The target was an archaeal protein containing a haemin-degrading HemS/ChuX domain, and the sequence used may cover only one domain of it.

Target sequence: MLFDLLSDIVKIDDVLLIIKNNVAVSETRSNSLSIRQKEKWITIGDNDGPSHMHINSELITHAEFVEEQKPDLISFSIRFYDQNQERVIGAFFTKMYDLNNHLVVGRKKIYDDLNQKYGSKIKF

Starting nanobody (VHH): EVQLVESGGGLVQPGRSLTLSCAASGFISTIDLMGWYRQAPGKQRELVAAIMDGSTDYADSVKGRFTISRDNAKNSIYLQMNSLRPEDTALYYCAARDSVNNPYYWGQGTQVTVSS

Here is the predicted structure of the unmutated complex.
Amino acid sequence: MLFDLLSDIVKIDDVLLIIKNNVAVSETRSNSLSIRQKEKWITIGDNDGPSHMHINSELITHAEFVEEQKPDLISFSIRFYDQNQERVIGAFFTKMYDLNNHLVVGRKKIYDDLNQKYGSKIKF
Amino acid sequence: EVQLVESGGGLVQPGRSLTLSCAASGFISTIDLMGWYRQAPGKQRELVAAIMDGSTDYADSVKGRFTISRDNAKNSIYLQMNSLRPEDTALYYCAARDSVNNPYYWGQGTQVTVSS
């Protein structure tokens, strides 16, 4: 379930994978990234590439699809949480709007199809 | 957050050229569109040119005379303004669309005045 969701996300271009703590924000764009799992560890990116991340799948307890109204646009994300209800990873869709601020229908469908496939709130 | 700093405005004669620059700094990874807007006295702010991944759009009044470009290494956009006319006189603003955190950031503007 978690691996399948992360795999589907990584296949979509121009999604920002954001890991944030009190001192740093790491932002990784999904384009051309590999994903694999060995036991509990999910790895996104090649170990010998410019960057990669190792995700402990046992420490992510739930996820949700979030559409957040901003002043002019809606932000579309999938947010991953630990047992303490802390957001540990956010997947933020960029390029949901064209040059004229119109929603890109095909890209919205990709987000909506994932939301339908997994449900809006997911327990692992 | 994102900071935008415009430069390159000034007073020029009709038919001359200017290049505007806008440098972006801060958390710019969520910026997917940048562009130039202008506002003449007593008029509404209007789009001049926008760029997203190399796709561009222009107001009809500037097509063929103005060119927007982006230098990703410098996190900057440029507006090359050729064949300037008195009606191009305006305060020119750099704008950036953040598709994740905040929909738009604006610079302070740079004045372009086209007069004999």

The site combined target strand residues, including L16, I18, E27, R29 and F92, with loops at K70–L73 and T94–N101. Numbering is sequential along each chain and follows no antibody scheme. In the starting model, the binder's CDR1 lay near target E27 and K95, CDR2 faced K95 and L99, and CDR3 reached both loops and F92. All structures, and all gains, losses or neutral effects, were estimated by computation rather than measured.

The binder change D53→Q was computed to be unfavorable relative to the start. In CDR2, D53 had formed a salt bridge with target K95. The variant could not be placed reliably, but neutral glutamine would presumably forfeit that attraction.

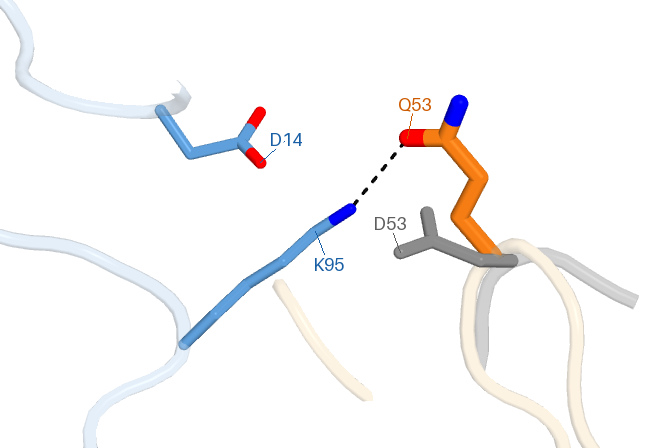
D53→Q near target D14 and K95, with the old side chain gray, the new one orange and target residues blue. The close-ups each come from a single predicted structure, whose polar contacts are dashed; a bond that most other predictions lack is treated as absent in the text.

M52→W, also in CDR2, was computed to be unfavorable. Methionine had rested against target K95, D98 and L99. A rigid indole may fit this loop less readily than a flexible chain, though the variant's binding geometry was uncertain.

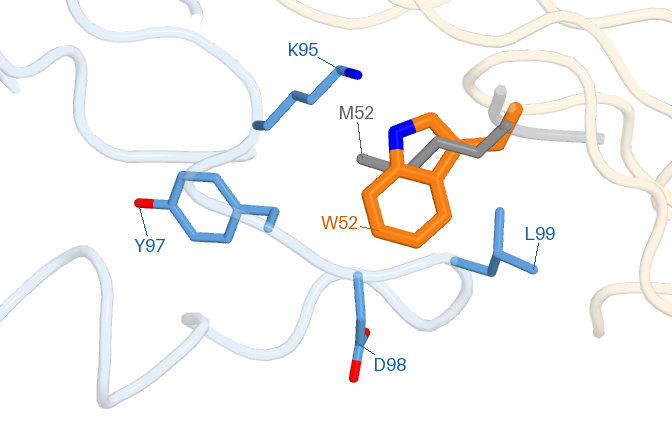
M52→W with target K95, Y97, D98 and L99.

T30→S in CDR1 was computed to be favorable and became the running best. Threonine had packed against target L16, whereas serine, a methyl group smaller, only grazed L16, R29 and T94. These lighter contacts did not explain the gain.

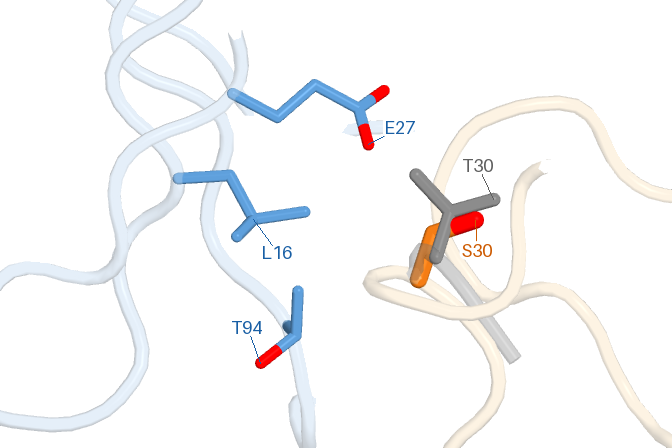
T30→S beside target L16, E27 and T94.

Together, D32→N in CDR1 and M52→N, S55→K and D57→E in CDR2 were computed to be strongly unfavorable. Binder D32 had hydrogen-bonded to the backbone of target K95 and M52 had covered the same loop, while S55 and D57 had only brushed it. No dependable complex emerged, and no one change could be blamed.

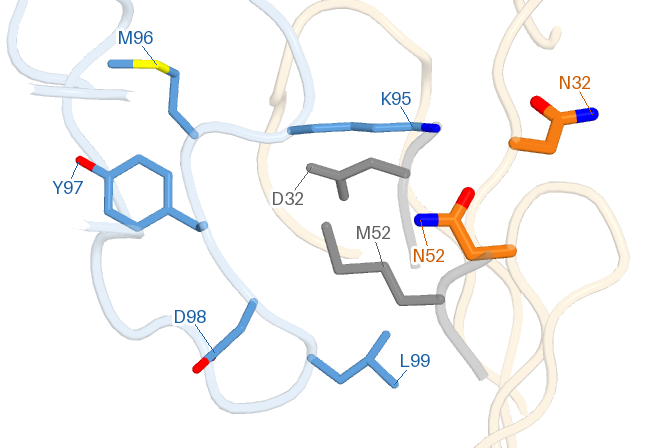
M52→N and D32→N along target K95–L99.

For D57→F, the computed effect was unfavorable. The aspartate had made slight contact with target L99 and N100. Phenylalanine offered more nonpolar surface, but with its placement unresolved, the contacts gave no explanation.

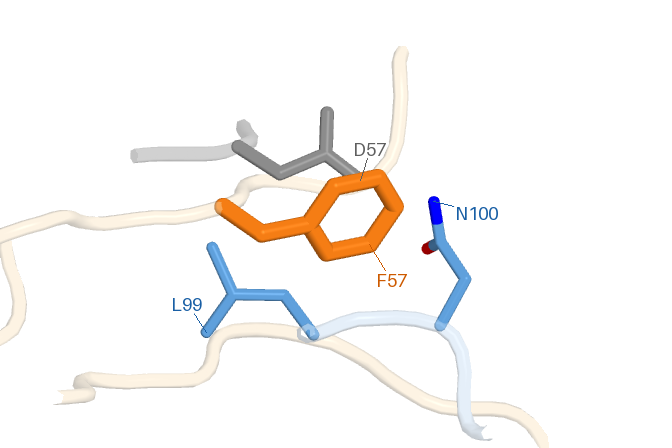
D57→F near target L99 and N100.

S29→W in CDR1 was computed to be unfavorable. Serine had nestled against target L16 and E27, hydrogen-bonding to E27 and, through its backbone, to target R29. Tryptophan was probably too bulky for that arrangement, although no reliable model confirmed this.

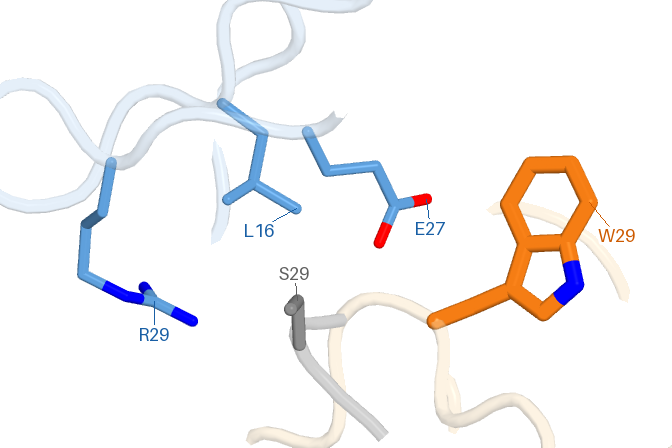
S29→W laid onto the earlier design's pose, with target L16, E27 and R29.

A variant spanning all three CDRs, with L33→Y, S55→G, T56→N and Y104→N, was computed to be highly unfavorable. Binder L33 had packed against target L99, which S55 and T56 skimmed, and binder Y104 had hydrogen-bonded to target N101. The new orientation was uncertain, and the effects could not be separated.

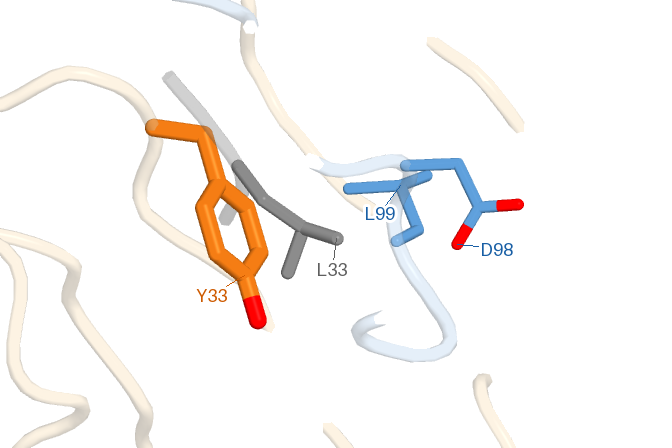
L33→Y beside target D98 and L99.

Combining S30→Q, I51→Y, M52→L and N101→D across the binder's CDRs gave a markedly unfavorable computed result. Of the original residues, only M52 had packed substantially, against target K95, D98 and L99. Disturbing that fit was one possible cause, but the variant gave no trustworthy structure to check.

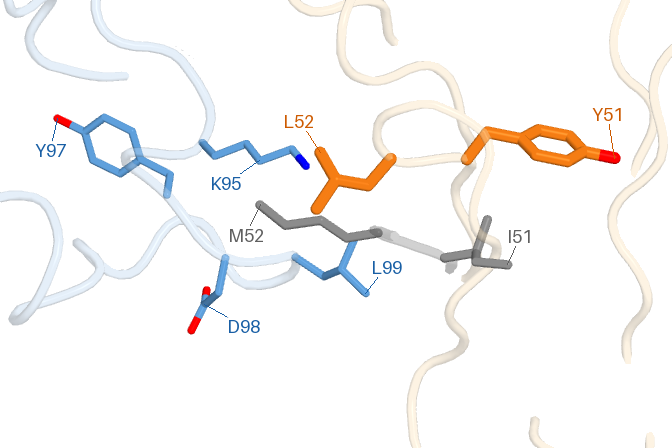
M52→L and I51→Y with target K95, Y97, D98 and L99.

D53→Y was computed to be strongly unfavorable. Like glutamine, tyrosine removed the charge paired with target K95 and left the complex poorly defined. The two results suggested that the salt bridge mattered, with the ring's bulk perhaps adding a further cost.

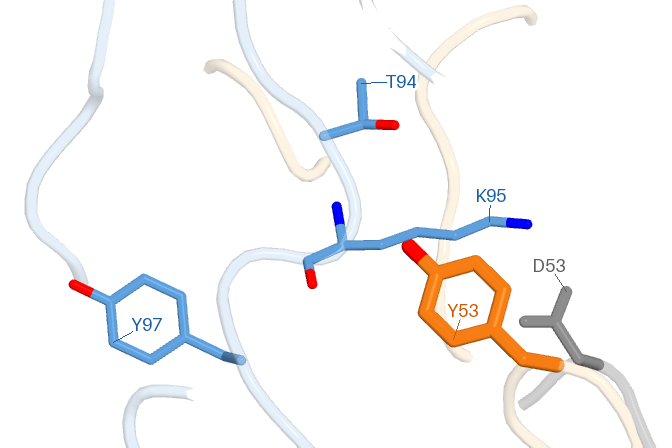
D53→Y superimposed on the earlier design's pose, with target T94, K95 and Y97.

In CDR3, P103→K was computed to be unfavorable. Proline had only just reached target D72. Lysine could in principle pair with that acid, but no settled binding mode supported such a pairing, and the loss went unexplained.

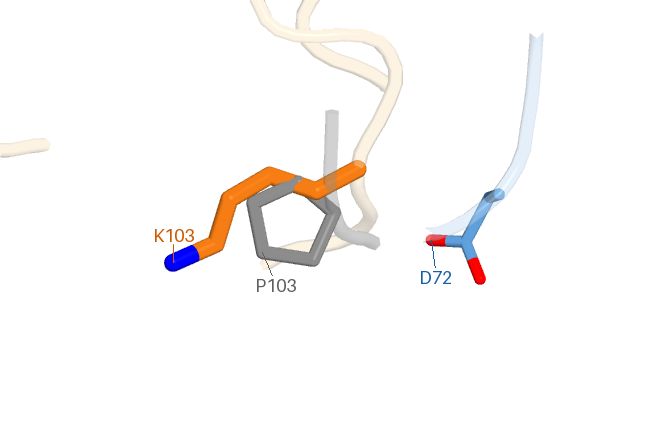
P103→K near target D72.

The set L33→N, M52→R, D57→F and Y104→F was computed to be strongly favorable and joined S30 in the running best. Binder N33 kept the packing against target L99. R52 lay along target K95 and L99, as methionine had, and gave up packing against D98 while adding a hydrogen bond to the Y97 backbone. Arginine suits such a spot because its long aliphatic stem ends in hydrogen-bond donors. F57 packed against target L99 and N100, which aspartate had merely grazed, while F104, lacking a hydroxyl, lost the hydrogen bond to target N101.

The whole binder also shifted. Its S30 backbone gained a hydrogen bond to target E27, framework Y37 gained one to target N101, and framework L47 met target N100. Binder S29 lost its contacts with target L16 and R29, and D32 lost its bond to the target K95 backbone. No single change could take the credit. Since D57→F had been unfavorable alone, its value probably depended on its companions or on the new orientation.

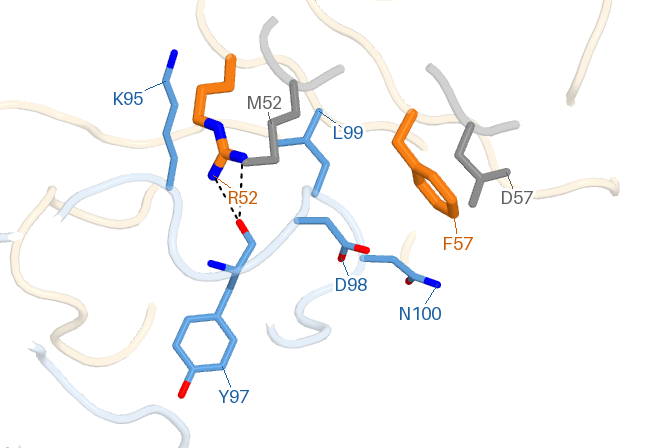
M52→R and D57→F with target K95, Y97, D98, L99 and N100.

R97→G in CDR3 was computed to be unfavorable against this running best. Arginine had formed a salt bridge with target D72 and packed against L73, whereas glycine made no lasting contact. Binder P103 gained packing against target K70 and L73, but binder V100 lost its backbone hydrogen bond to target S75, and binder N101 left L73. The arginine thus seemed to help position the rest of CDR3.

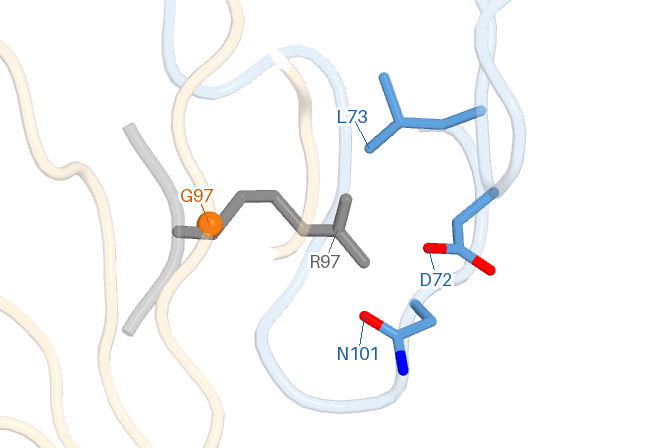
R97→G with target D72, L73 and N101.

With D32→E, R52→K, D53→G and V100→T, the computed outcome was very unfavorable. The changes removed binder D53's charge opposite target K95, replaced the arginine bonded to target Y97, and put a hydroxyl where valine had met target F92. Any of these might have contributed, as the new interface could not be established.

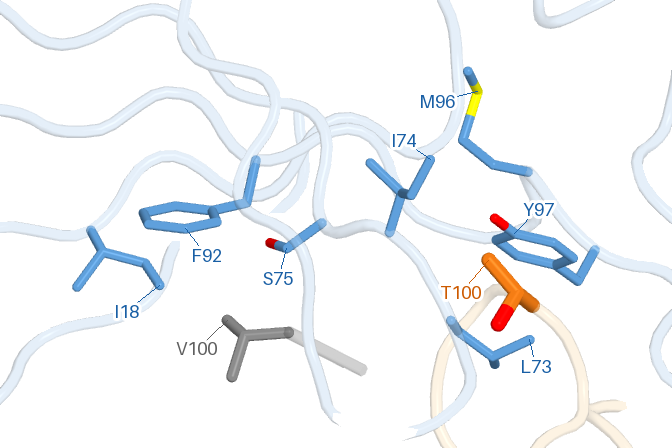
V100→T overlaid on the earlier design's pose, with target residues including I18, S75 and F92.

R52→I was computed to be strongly unfavorable. A short, branched hydrocarbon could not reproduce arginine's hydrogen bond to the target Y97 backbone and might not span K95 and L99. Although the variant's placement was doubtful, this single change supported an important role for R52.

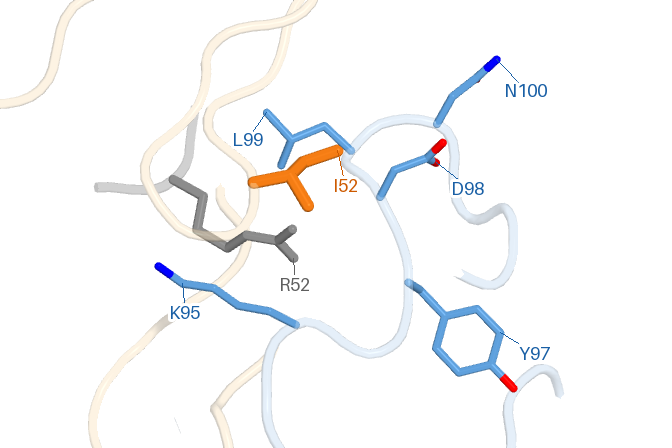
R52→I laid onto the earlier design's pose, with target K95 and Y97–N100.

I28→E, D32→Y, S55→G and F104→T were jointly computed to be highly unfavorable. All four original residues had made only glancing contact: I28 with target V25 and E27, D32 with T94 and K95, S55 with L99, and F104 with N101. Neither those contacts nor the ill-defined new complex accounted for so large a loss.

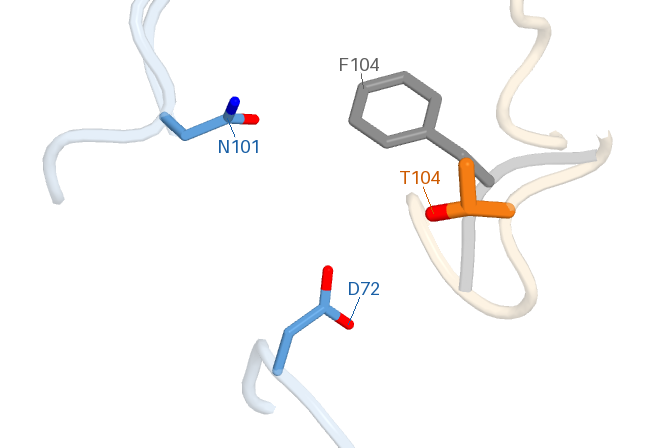
F104→T near target D72 and N101.

P103→L was computed to be strongly favorable and was carried into the running best. Proline had packed against target P71, and leucine reached both P71 and K70. Binder R97 exchanged its salt bridge to target D72 for hydrogen bonds to target N101 and the Y97 backbone. Binder V100 gained contact with target I18, while binder N101 lost its packing against L73. Broader nonpolar contact and a resettled CDR3 plausibly explained the gain. The earlier lysine here had been charged and was tried in a different background.

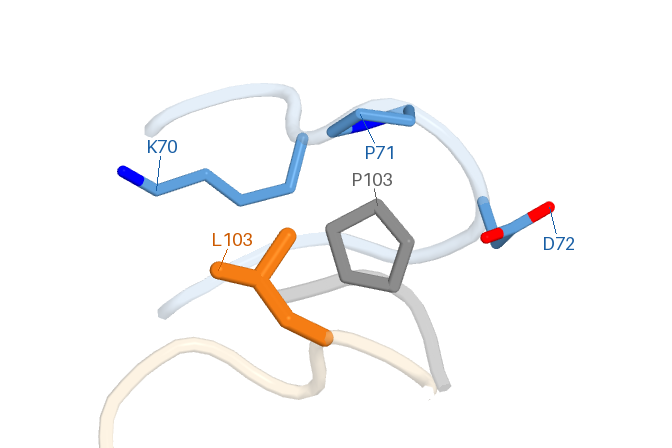
P103→L beside target K70, P71 and D72.

The combination of I28→Y, R52→E, S55→F and L103→Y was computed to be strongly unfavorable. Binder E52 turned a like-charge pairing with target K95 into a salt bridge and still packed against L99, but the bond to the Y97 backbone was gone. The rings added little: Y28 found no steady partner, F55 only skimmed target L99, and Y103 repeated leucine's contacts. Binder S30 also lost its backbone bond to target E27, and binder N33 and A50 no longer packed against L99. The new salt bridge apparently could not offset the combined losses.

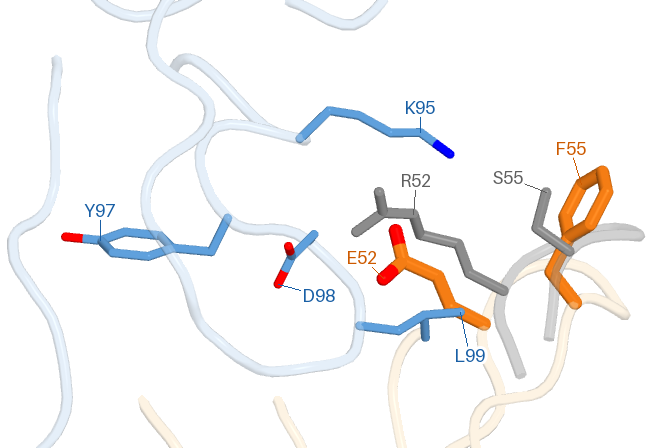
R52→E and S55→F with target K95, Y97, D98 and L99.

The best design overall carried T30→S, L33→N, M52→R, D57→F, P103→L and Y104→F. It was computed to be far more favorable than the start, with a confidently predicted interface.

Final sequence: EVQLVESGGGLVQPGRSLTLSCAASGFISSIDNMGWYRQAPGKQRELVAAIRDGSTFYADSVKGRFTISRDNAKNSIYLQMNSLRPEDTALYYCAARDSVNNLFYWGQGTQVTVSS

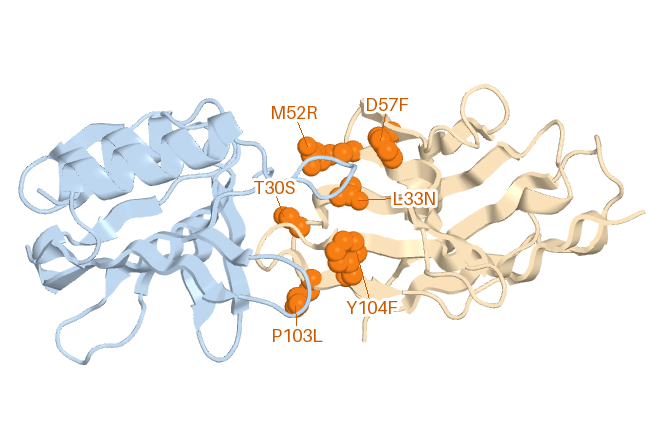
The whole final complex, with the target pale blue, the binder pale orange and side chains that differ from the start as orange spheres.

Against the target's T94–N101 loop, the predictions favored arginine at binder position 52, able to pack while bonding to the Y97 backbone, and aspartate at 53 opposite K95. Binder N33, A50 and F57 surrounded target L99, with framework Y37 and L47 engaging the same loop, although N33 and F57 were supported only as part of a set. In CDR3, the preferred model used R97 to link both target loops, nonpolar V100 against target I18 and F92, and L103 against target K70 and P71, while binder N102 and F104 packed against target L73. Near target E27, the predictions favored small hydrogen-bonding serines at binder positions 29 and 30.

They disfavored tryptophan at binder position 29, tryptophan or isoleucine at 52, loss of the acid at 53, glycine at 97 and lysine at 103. They also gave little support to choosing a residue only for its opposite charge, without regard to the packing and backbone hydrogen bonds around it.